Q: Which surface of the target does the binder cover? The target is a carrier domain-containing protein from the Terrabacteria group, and the binder is a nanobody.

Target sequence: MADERNEVLDAIRTRVASLTGKDASEFSEDTSFKDLQLKSVQYSQLTTYLEDEFDAEVPYMTFRRKETFGDAADYVVELLDM

Starting nanobody: QVQLQESGGGLVQAGESLRLSCAASGGTSSVKNLGWFRQAPGKEREFVASIYIRSGKTYAMDFVKGRFTISRDNSKNTLYLQMNSLKPEDTAVYYCAAGNRFRKKLDPDTVAYWGQGTQVTVSS

Predicted starting complex, target first:
Amino acid sequence: MADERNEVLDAIRTRVASLTGKDASEFSEDTSFKDLQLKSVQYSQLTTYLEDEFDAEVPYMTFRRKETFGDAADYVVELLDM
Amino acid sequence: QVQLQESGGGLVQAGESLRLSCAASGGTSSVKNLGWFRQAPGKEREFVASIYIRSGKTYAMDFVKGRFTISRDNSKNTLYLQMNSLKPEDTAVYYCAAGNRFRKKLDPDTVAYWGQGTQVTVSS
Repeated sequence: MADERNEVLDAIRTRVASLTGKDASEFSEDTSFKDLQLKSVQYSQLTTYLEDEFDAEVPYMTFRRKETFGDAADYVVELLDM
Repeated sequence: QVQLQESGGGLVQAGESLRLSCAASGGTSSVKNLGWFRQAPGKEREFVASIYIRSGKTYAMDFVKGRFTISRDNSKNTLYLQMNSLKPEDTAVYYCAAGNRFRKKLDPDTVAYWGQGTQVTVSS
């Protein structure tokens, strides 16, 4: 459970770092997606990456409504537990 | 306790094919994926390919992509590695591995169970 959450959080940090050209160390579970001003294509690239990495279907519209990386990680963990 | 036993290794000529098997036994309820690693003499163990148990989705490293195919027989709890177009650089001890994390690339530091290994030797 906690280990799964940390794995998802690290994947989110890593992928967002790649998409934005920033360093993953700048991000934490409290990092706000709104503050990063991600474009729709970047959200899609993130959800597609998470689906491929974690063997899950990640509904885009629900994922996009999550406020922080932690909230998004919690959501993906719920999907893995289904 | 999960036990993994590889078989099917041997000596082959370059360009030939070989199929490795890994029989899994014991309590596998925590296992999320199965995979193959290999270790050449003097080198570190390197990840080759994996398969998620729940979905059957597979992943293979680029250096074997198109040549090696990982698969699983759910009814016999057996993992396979079909190795085609073998090259001398594929010579290694091949290890079956079981992971308890949802990650497509297994990390040797977090592998939960290892097999004992089977030798594959590819001569030119």

A: Its CDR2 and CDR3 loops cover a largely helical, acidic patch that includes the target's Glu4, Glu7, Asp52, Glu53 and Asp55, along with hydrophobic Phe54 and Leu80. The structures are predicted, and every effect on binding is a computational judgment of the modelled interface, with nothing measured. Numbering runs sequentially along each chain, without an antibody scheme.

Q: The first round changes binder Tyr52 to Trp, Phe102 to Thr, Arg103 to Leu and Lys104 to Thr. What do the original residues do?

A: Tyr52 contacts target Glu53 and Asp55, and Phe102 rests against Glu4, Phe54 and Leu80. Arg103 forms salt bridges with target Glu7 and Glu53, and Lys104 with Asp52. The set is predicted to weaken binding, and no reliable pose emerges. Losing two positive charges opposite an acidic patch may contribute.

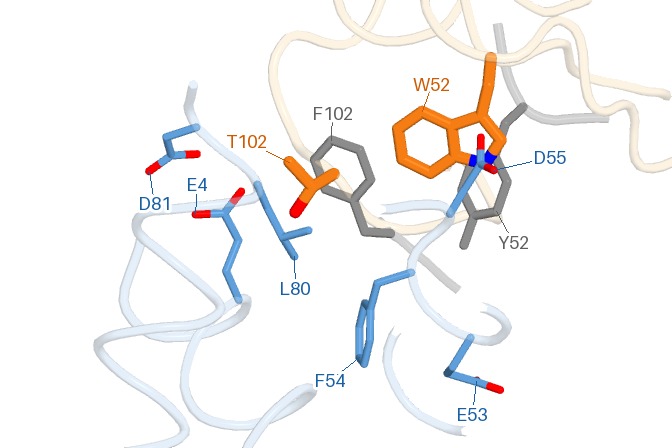
Tyr52 to Trp and Phe102 to Thr, old side chains gray and new ones orange, with target residues including Phe54 and Leu80 in blue. Throughout, dashed lines are the polar contacts of just the one model drawn; the text follows the consensus of the predictions, so the two can differ.

Q: Back on the starting design, what about Lys57 to Arg, Phe102 to Val and Lys104 to Arg?

A: Lys57 hydrogen-bonds to the backbone of target Glu51, Phe102 covers the hydrophobic spot, and Lys104 pairs with target Asp52. The combination is computed to be favorable and becomes the best design so far. Arg57 now pairs with target Asp55. Val102 keeps the hydrophobic contacts, and its backbone bonds to target Glu7. Arg104 holds target Glu53 through a salt bridge and a bond between backbones, while the unchanged Arg103 gains target Asp10, Ala11 and Tyr49. The smaller valine may let the loop settle closer, though no replacement is isolated.

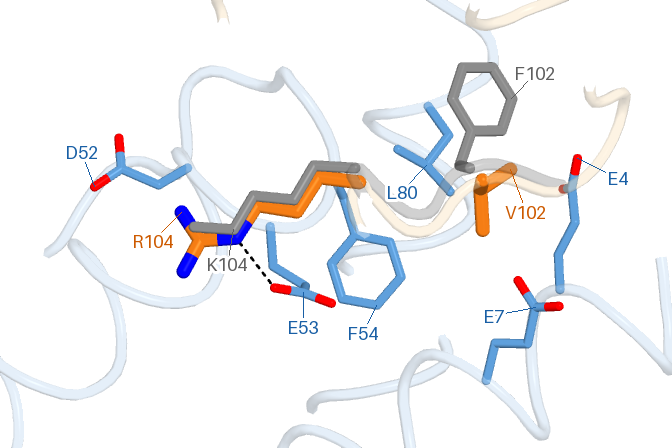
Phe102 to Val and Lys104 to Arg, with target Glu7, Glu53, Phe54 and Leu80.

Q: Building on that, how do Tyr52 to Arg, Asn100 to Arg, Arg101 to Ser and Arg103 to Val fare?

A: Tyr52 lies along target residues 53 to 55, and Asn100 has no stable partner. Arg101 pairs with target Glu7, and Arg103 with Asp10 and Glu53. Binding is predicted to weaken greatly, with no dependable placement. Removing the Arg103 salt bridges is one plausible cause.

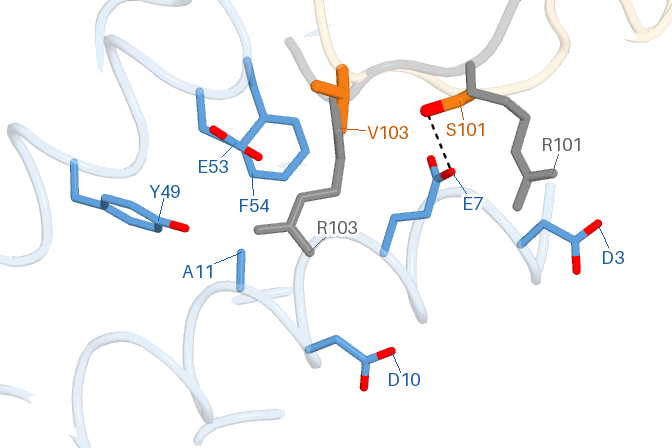
Arg103 to Val and Arg101 to Ser, with target Glu7, Asp10 and Glu53.

Q: And Tyr52 to Glu, Arg54 to Ile, Arg57 to Tyr and Arg104 to Lys?

A: Tyr52 and Arg104 both bond to target Glu53, Arg57 pairs with Asp55, and Arg54 grazes Asp55, Leu80 and Met82. This round is computed to be very unfavorable, leaving the pose uncertain. Adding an acid while removing two positive charges probably suits this surface poorly.

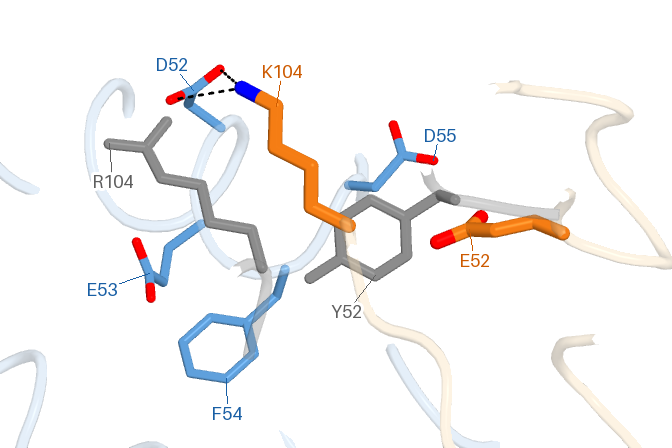
Arg104 to Lys and Tyr52 to Glu, beside target Asp52 through Asp55.

Q: What does Ser55 to Asn do alone?

A: Ser55 hydrogen-bonds to target Asp55. The replacement is predicted to weaken binding sharply, and the binder has no clear position. In this arrangement, the longer amide may not fit where the hydroxyl does.

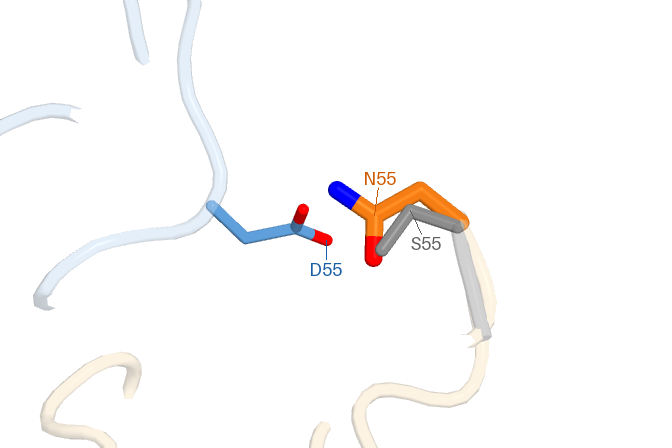
Ser55 to Asn, laid onto the earlier pose beside target Asp55.

Q: What about Leu106 to Arg?

A: Leu106, in CDR3, makes no lasting target contact. The change is computed to be strongly unfavorable, without a trustworthy pose. The contacts don't explain this, although leucine might support the loop's shape.

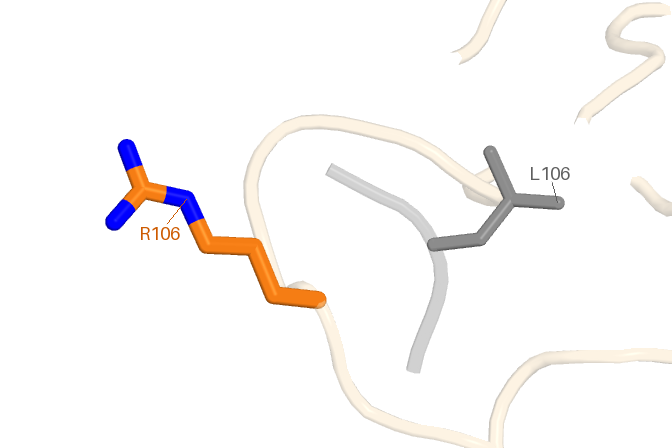
Leu106 to Arg on the earlier pose, with no target residue near enough to draw.

Q: Suppose the replacements are Arg54 to Gly, Arg57 to Lys and Arg101 to Lys?

A: Arg54 only brushes the target, while Arg57 and Arg101 pair with its Asp55 and Glu7. Predicted binding weakens greatly, and the pose is unresolved. Glycine may loosen CDR2, or the lysines may miss the arginines' partners.

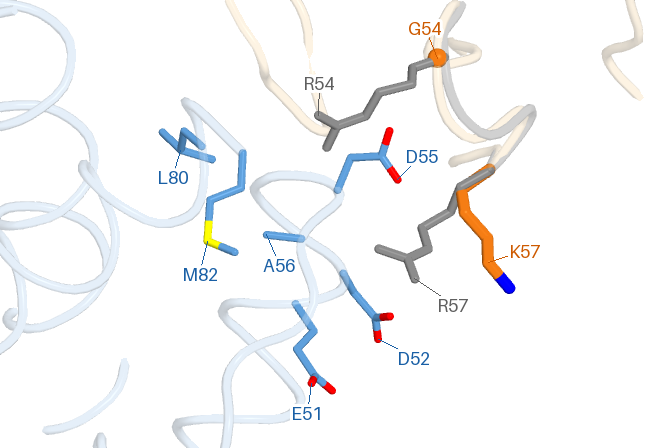
Arg57 to Lys and Arg54 to Gly on the earlier pose, with target Asp52, Asp55 and Met82.

Q: How does Tyr52 to Arg do by itself?

A: Tyr52 bonds to the backbone of target Glu53 and leans on Phe54 and Asp55. Arginine is computed to be unfavorable and yields no reliable pose. Positive charge apparently cannot substitute for the ring's fit.

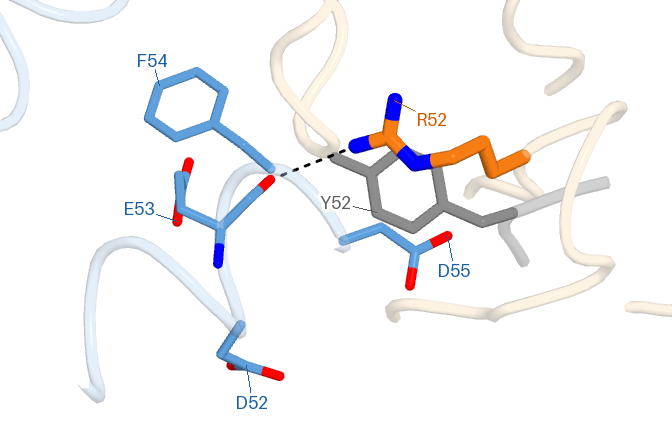
Tyr52 to Arg, with target Glu53, Phe54 and Asp55.

Q: And Tyr52 to Ala?

A: The same contacts are at stake. Alanine is predicted to weaken binding severely, again without a settled pose. A methyl group presumably supplies neither the packing nor the hydrogen bond.

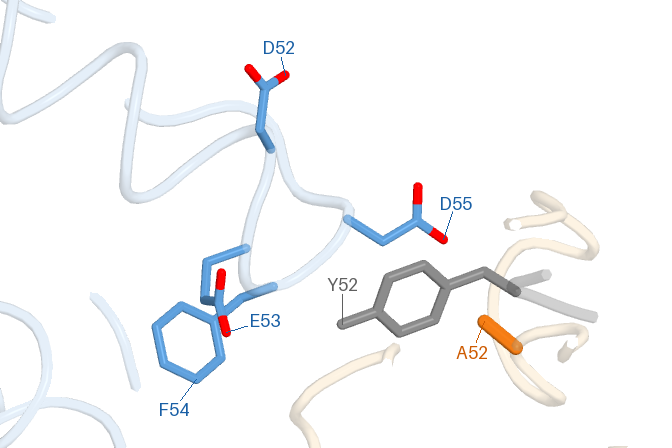
Tyr52 to Ala, with target Glu53, Phe54 and Asp55.

Q: What happens with Val31 to Leu, Arg54 to Asn, Ser55 to Asn and Arg101 to Ser?

A: Val31, in CDR1, has no steady partner, and Arg54 only skims the target. Ser55 bonds to target Asp55, and Arg101 pairs with Glu7. Together the replacements are predicted to strengthen binding, and all four carry forward.

The pose shifts. Ser101 hydrogen-bonds to target Glu7, Asn54 grazes Asp81, and neither Leu31 nor Asn55 makes a stable contact. Tyr52 loses its former partners, while Arg104 gains a bond to the backbone of target Asp52. Since Asn55 alone is computed to be unfavorable, its effect seems to depend on its neighbors and the pose.

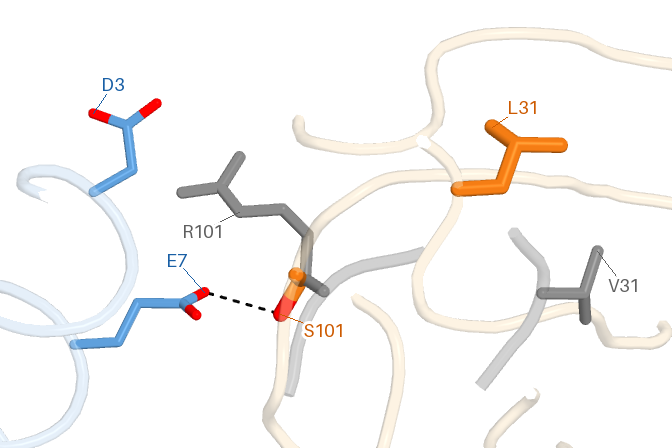
Arg101 to Ser and Val31 to Leu, with target Asp3 and Glu7.

Q: From there, what about Arg57 to Thr, Thr58 to Pro, Val102 to Ala and Arg104 to Gly?

A: Arg57 and, faintly, Thr58 touch target Asp55. Val102 covers target Phe54 and Leu80, and Arg104 bonds to Asp52, Glu53 and Asp55. The computed effect is highly unfavorable, with no convincing pose. Shorter side chains probably give up packing, and proline and glycine may disturb the loops.

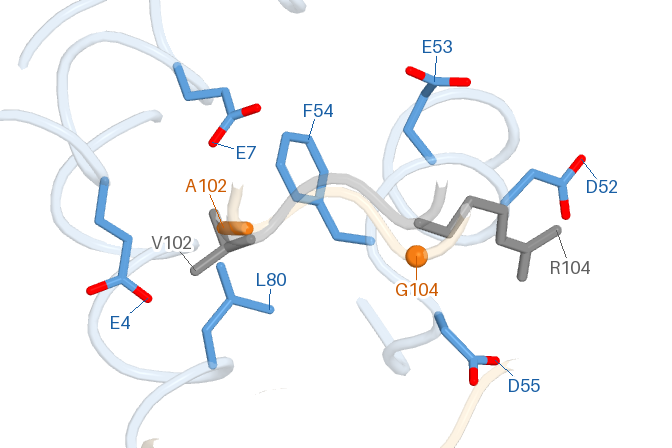
Val102 to Ala and Arg104 to Gly, with target Asp52, Phe54 and Leu80.

Q: What does Arg103 to Phe do?

A: Arg103 pairs with target Glu53, bonds to the Glu7 backbone and lies against Phe54. This single replacement is predicted to weaken binding greatly, leaving the placement uncertain. A ring can pack but cannot form a salt bridge, so arginine's charged end likely matters.

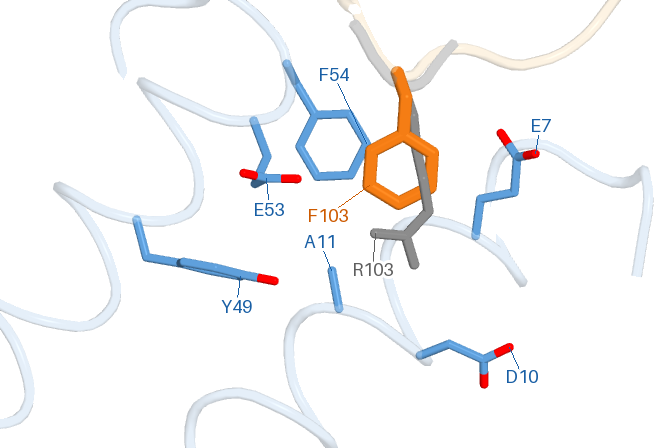
Arg103 to Phe, with target Glu7, Glu53 and Phe54.

Q: How about Asn54 to Tyr, Arg57 to Phe, Ser101 to Leu and Arg103 to Val?

A: In that order, the old residues meet target Asp81 (lightly), Asp55, Glu7 and Glu53. The round is computed to be very unfavorable, and no firm pose results. These more hydrophobic side chains are probably poor partners for carboxylates.

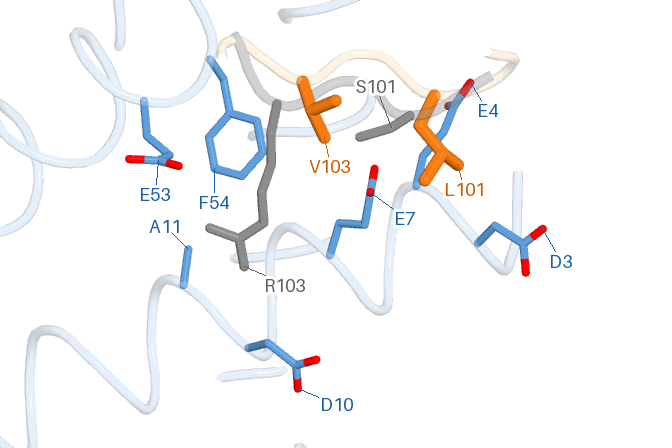
Arg103 to Val and Ser101 to Leu on the earlier pose, with target Glu7, Glu53 and Phe54.

Q: And Arg104 to Lys on its own?

A: Arg104 bonds to the backbones of target Asp52 and Glu53 and forms a salt bridge with Asp55. Lysine is predicted to strengthen binding greatly, giving a new best design so far. It keeps both backbone bonds and still touches target Asp55, but its salt bridge goes to Asp52. Elsewhere, binder Asn54 settles against target Asp81, Asn55 bonds to the Leu80 backbone, and Asn100 bonds to Asp3.

The shorter side chain may let both loops seat better. The earlier set containing this replacement starts from another pose and alters three more residues, which could account for the difference.

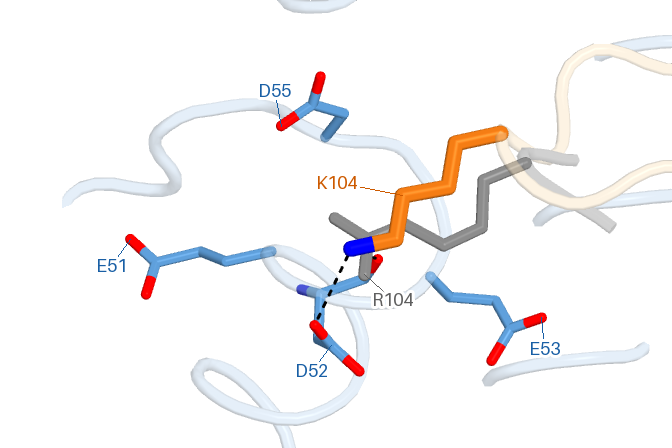
Arg104 to Lys, with target Asp52, Glu53 and Asp55.

Q: With that kept, what follows from Lys32 to Arg, Lys104 to Arg and Leu106 to Arg?

A: Lys32 grazes target Glu4, Lys104 holds Asp52 and Glu53, and Leu106 has no steady partner. The trio is computed to be strongly unfavorable. Arg32 makes only faint contact, Arg104 pairs with target Glu53, and Arg106 with Asp55. Despite other new contacts, binder Asn54, Arg57 and Asn100 lose interactions with target Asp81, Asp55 and Asp3, respectively. The new salt bridges seem not to repay that rearrangement.

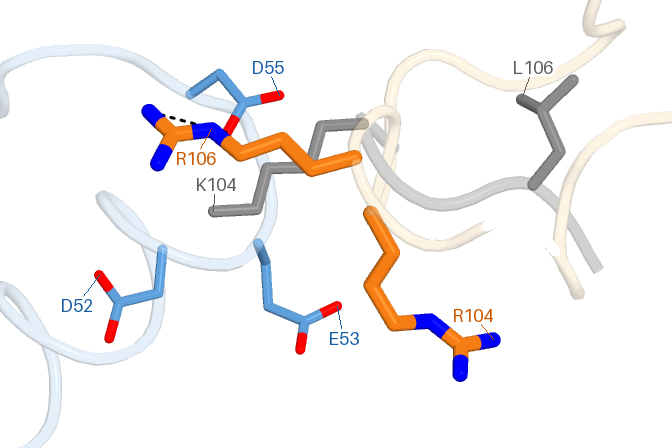
Lys104 to Arg and Leu106 to Arg, with target Asp52, Glu53 and Asp55.

Q: What about Tyr52 to Trp, Arg57 to Lys, Asn100 to Ser and Ser101 to Thr?

A: Tyr52 now touches target Leu80 and bonds to Asp81. Arg57, Asn100 and Ser101 bond to target Asp55, Asp3 and Glu7, respectively. Binding is predicted to weaken sharply. Trp52 and Lys57 both meet target Asp55, and Thr101 keeps Glu7, but Ser100 loses its partner. Binder Asn54 and Asn55 also release target Asp81 and Leu80, suggesting that CDR2's hold near the target's C-terminus matters.

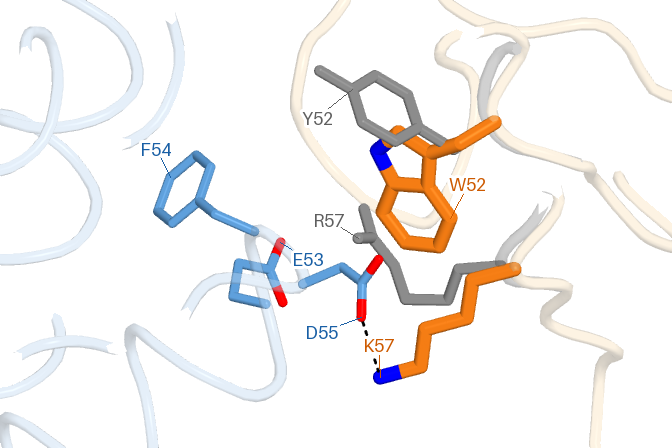
Arg57 to Lys and Tyr52 to Trp near target Glu53 through Asp55, with the old binder laid onto the new pose.

Q: And Ser101 to Lys, Val102 to Lys and Lys104 to Arg?

A: Ser101 bonds to target Glu7, Val102 covers Phe54 and Leu80, and Lys104 pairs with Asp52. This set is computed to be highly unfavorable, with no dependable pose. Placing a charge on the hydrophobic spot is a likely cost, even amid so many acids.

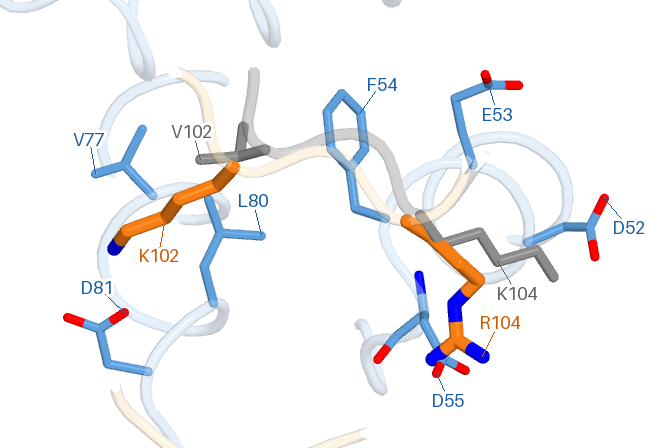
Val102 to Lys and Lys104 to Arg on the earlier pose, with target Asp52, Phe54 and Leu80.

Q: How do Tyr52 to Arg, Lys104 to Arg and Asp109 to Pro fare?

A: Tyr52 meets target Leu80 and Asp81, Lys104 pairs with Asp52, and Asp109 has no stable target contact. Predicted binding weakens greatly. Arg52 bonds to the backbone of target Phe54, Arg104 keeps the backbone bonds without the salt bridge, and Pro109 stays unengaged. Binder Asn54 and Asn55 again lose their partners, which may add to the cost.

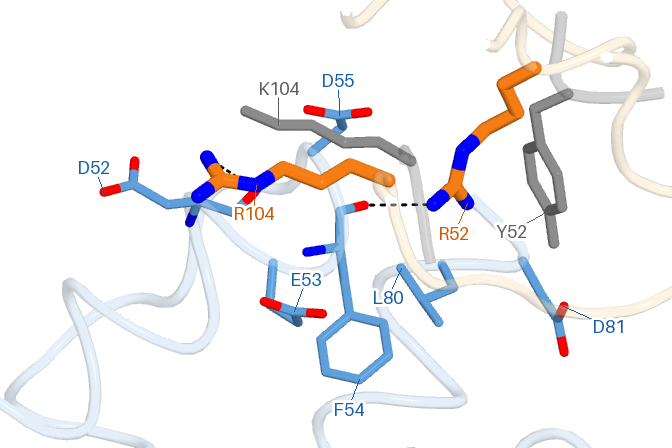
Lys104 to Arg and Tyr52 to Arg, with target Asp52, Phe54, Leu80 and Asp81.

Q: Which design comes out best overall?

A: The one from the lone Arg104 to Lys round, which is predicted to bind far more strongly than the start and has a confidently modelled interface. It carries Val31 to Leu, Arg54 to Asn, Ser55 to Asn, Lys57 to Arg, Arg101 to Ser and Phe102 to Val, with the original Lys104 restored.

Final sequence: QVQLQESGGGLVQAGESLRLSCAASGGTSSLKNLGWFRQAPGKEREFVASIYINNGRTYAMDFVKGRFTISRDNSKNTLYLQMNSLKPEDTAVYYCAAGNSVRKKLDPDTVAYWGQGTQVTVSS

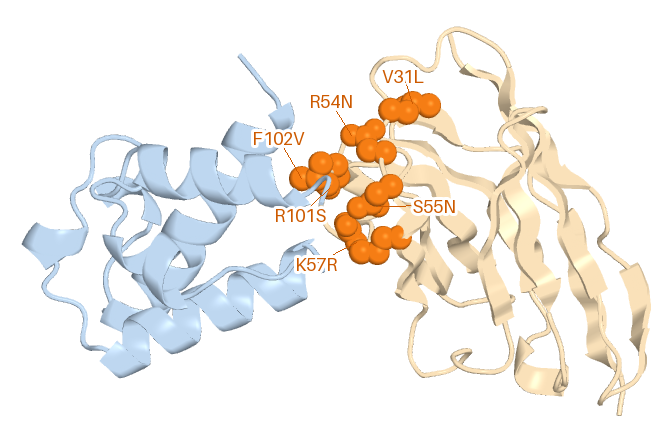
The final complex, target pale blue and binder pale orange, with side chains that differ from the start as orange spheres.

Q: What does this target want from a binder?

A: The predictions favor a CDR3 with a compact hydrophobic residue at 102 over target Phe54 and Leu80, arginine at 103 against Glu53 and, in the final pose, lysine at 104 against Asp52. Single replacements support the choices at 103 and 104, while valine is tested only alongside other changes.

Around that core, they favor hydrogen-bonding side chains: binder Asn100 and Ser101 for target Asp3 and Glu7, binder Tyr52, Asn54 and Asn55 for target Leu80 and Asp81, and binder Arg57 for target Asp55. They disfavor replacing Tyr52, trading the polar contacts for hydrophobic ones, and adding positive charge indiscriminately, as at binder positions 102 or 106.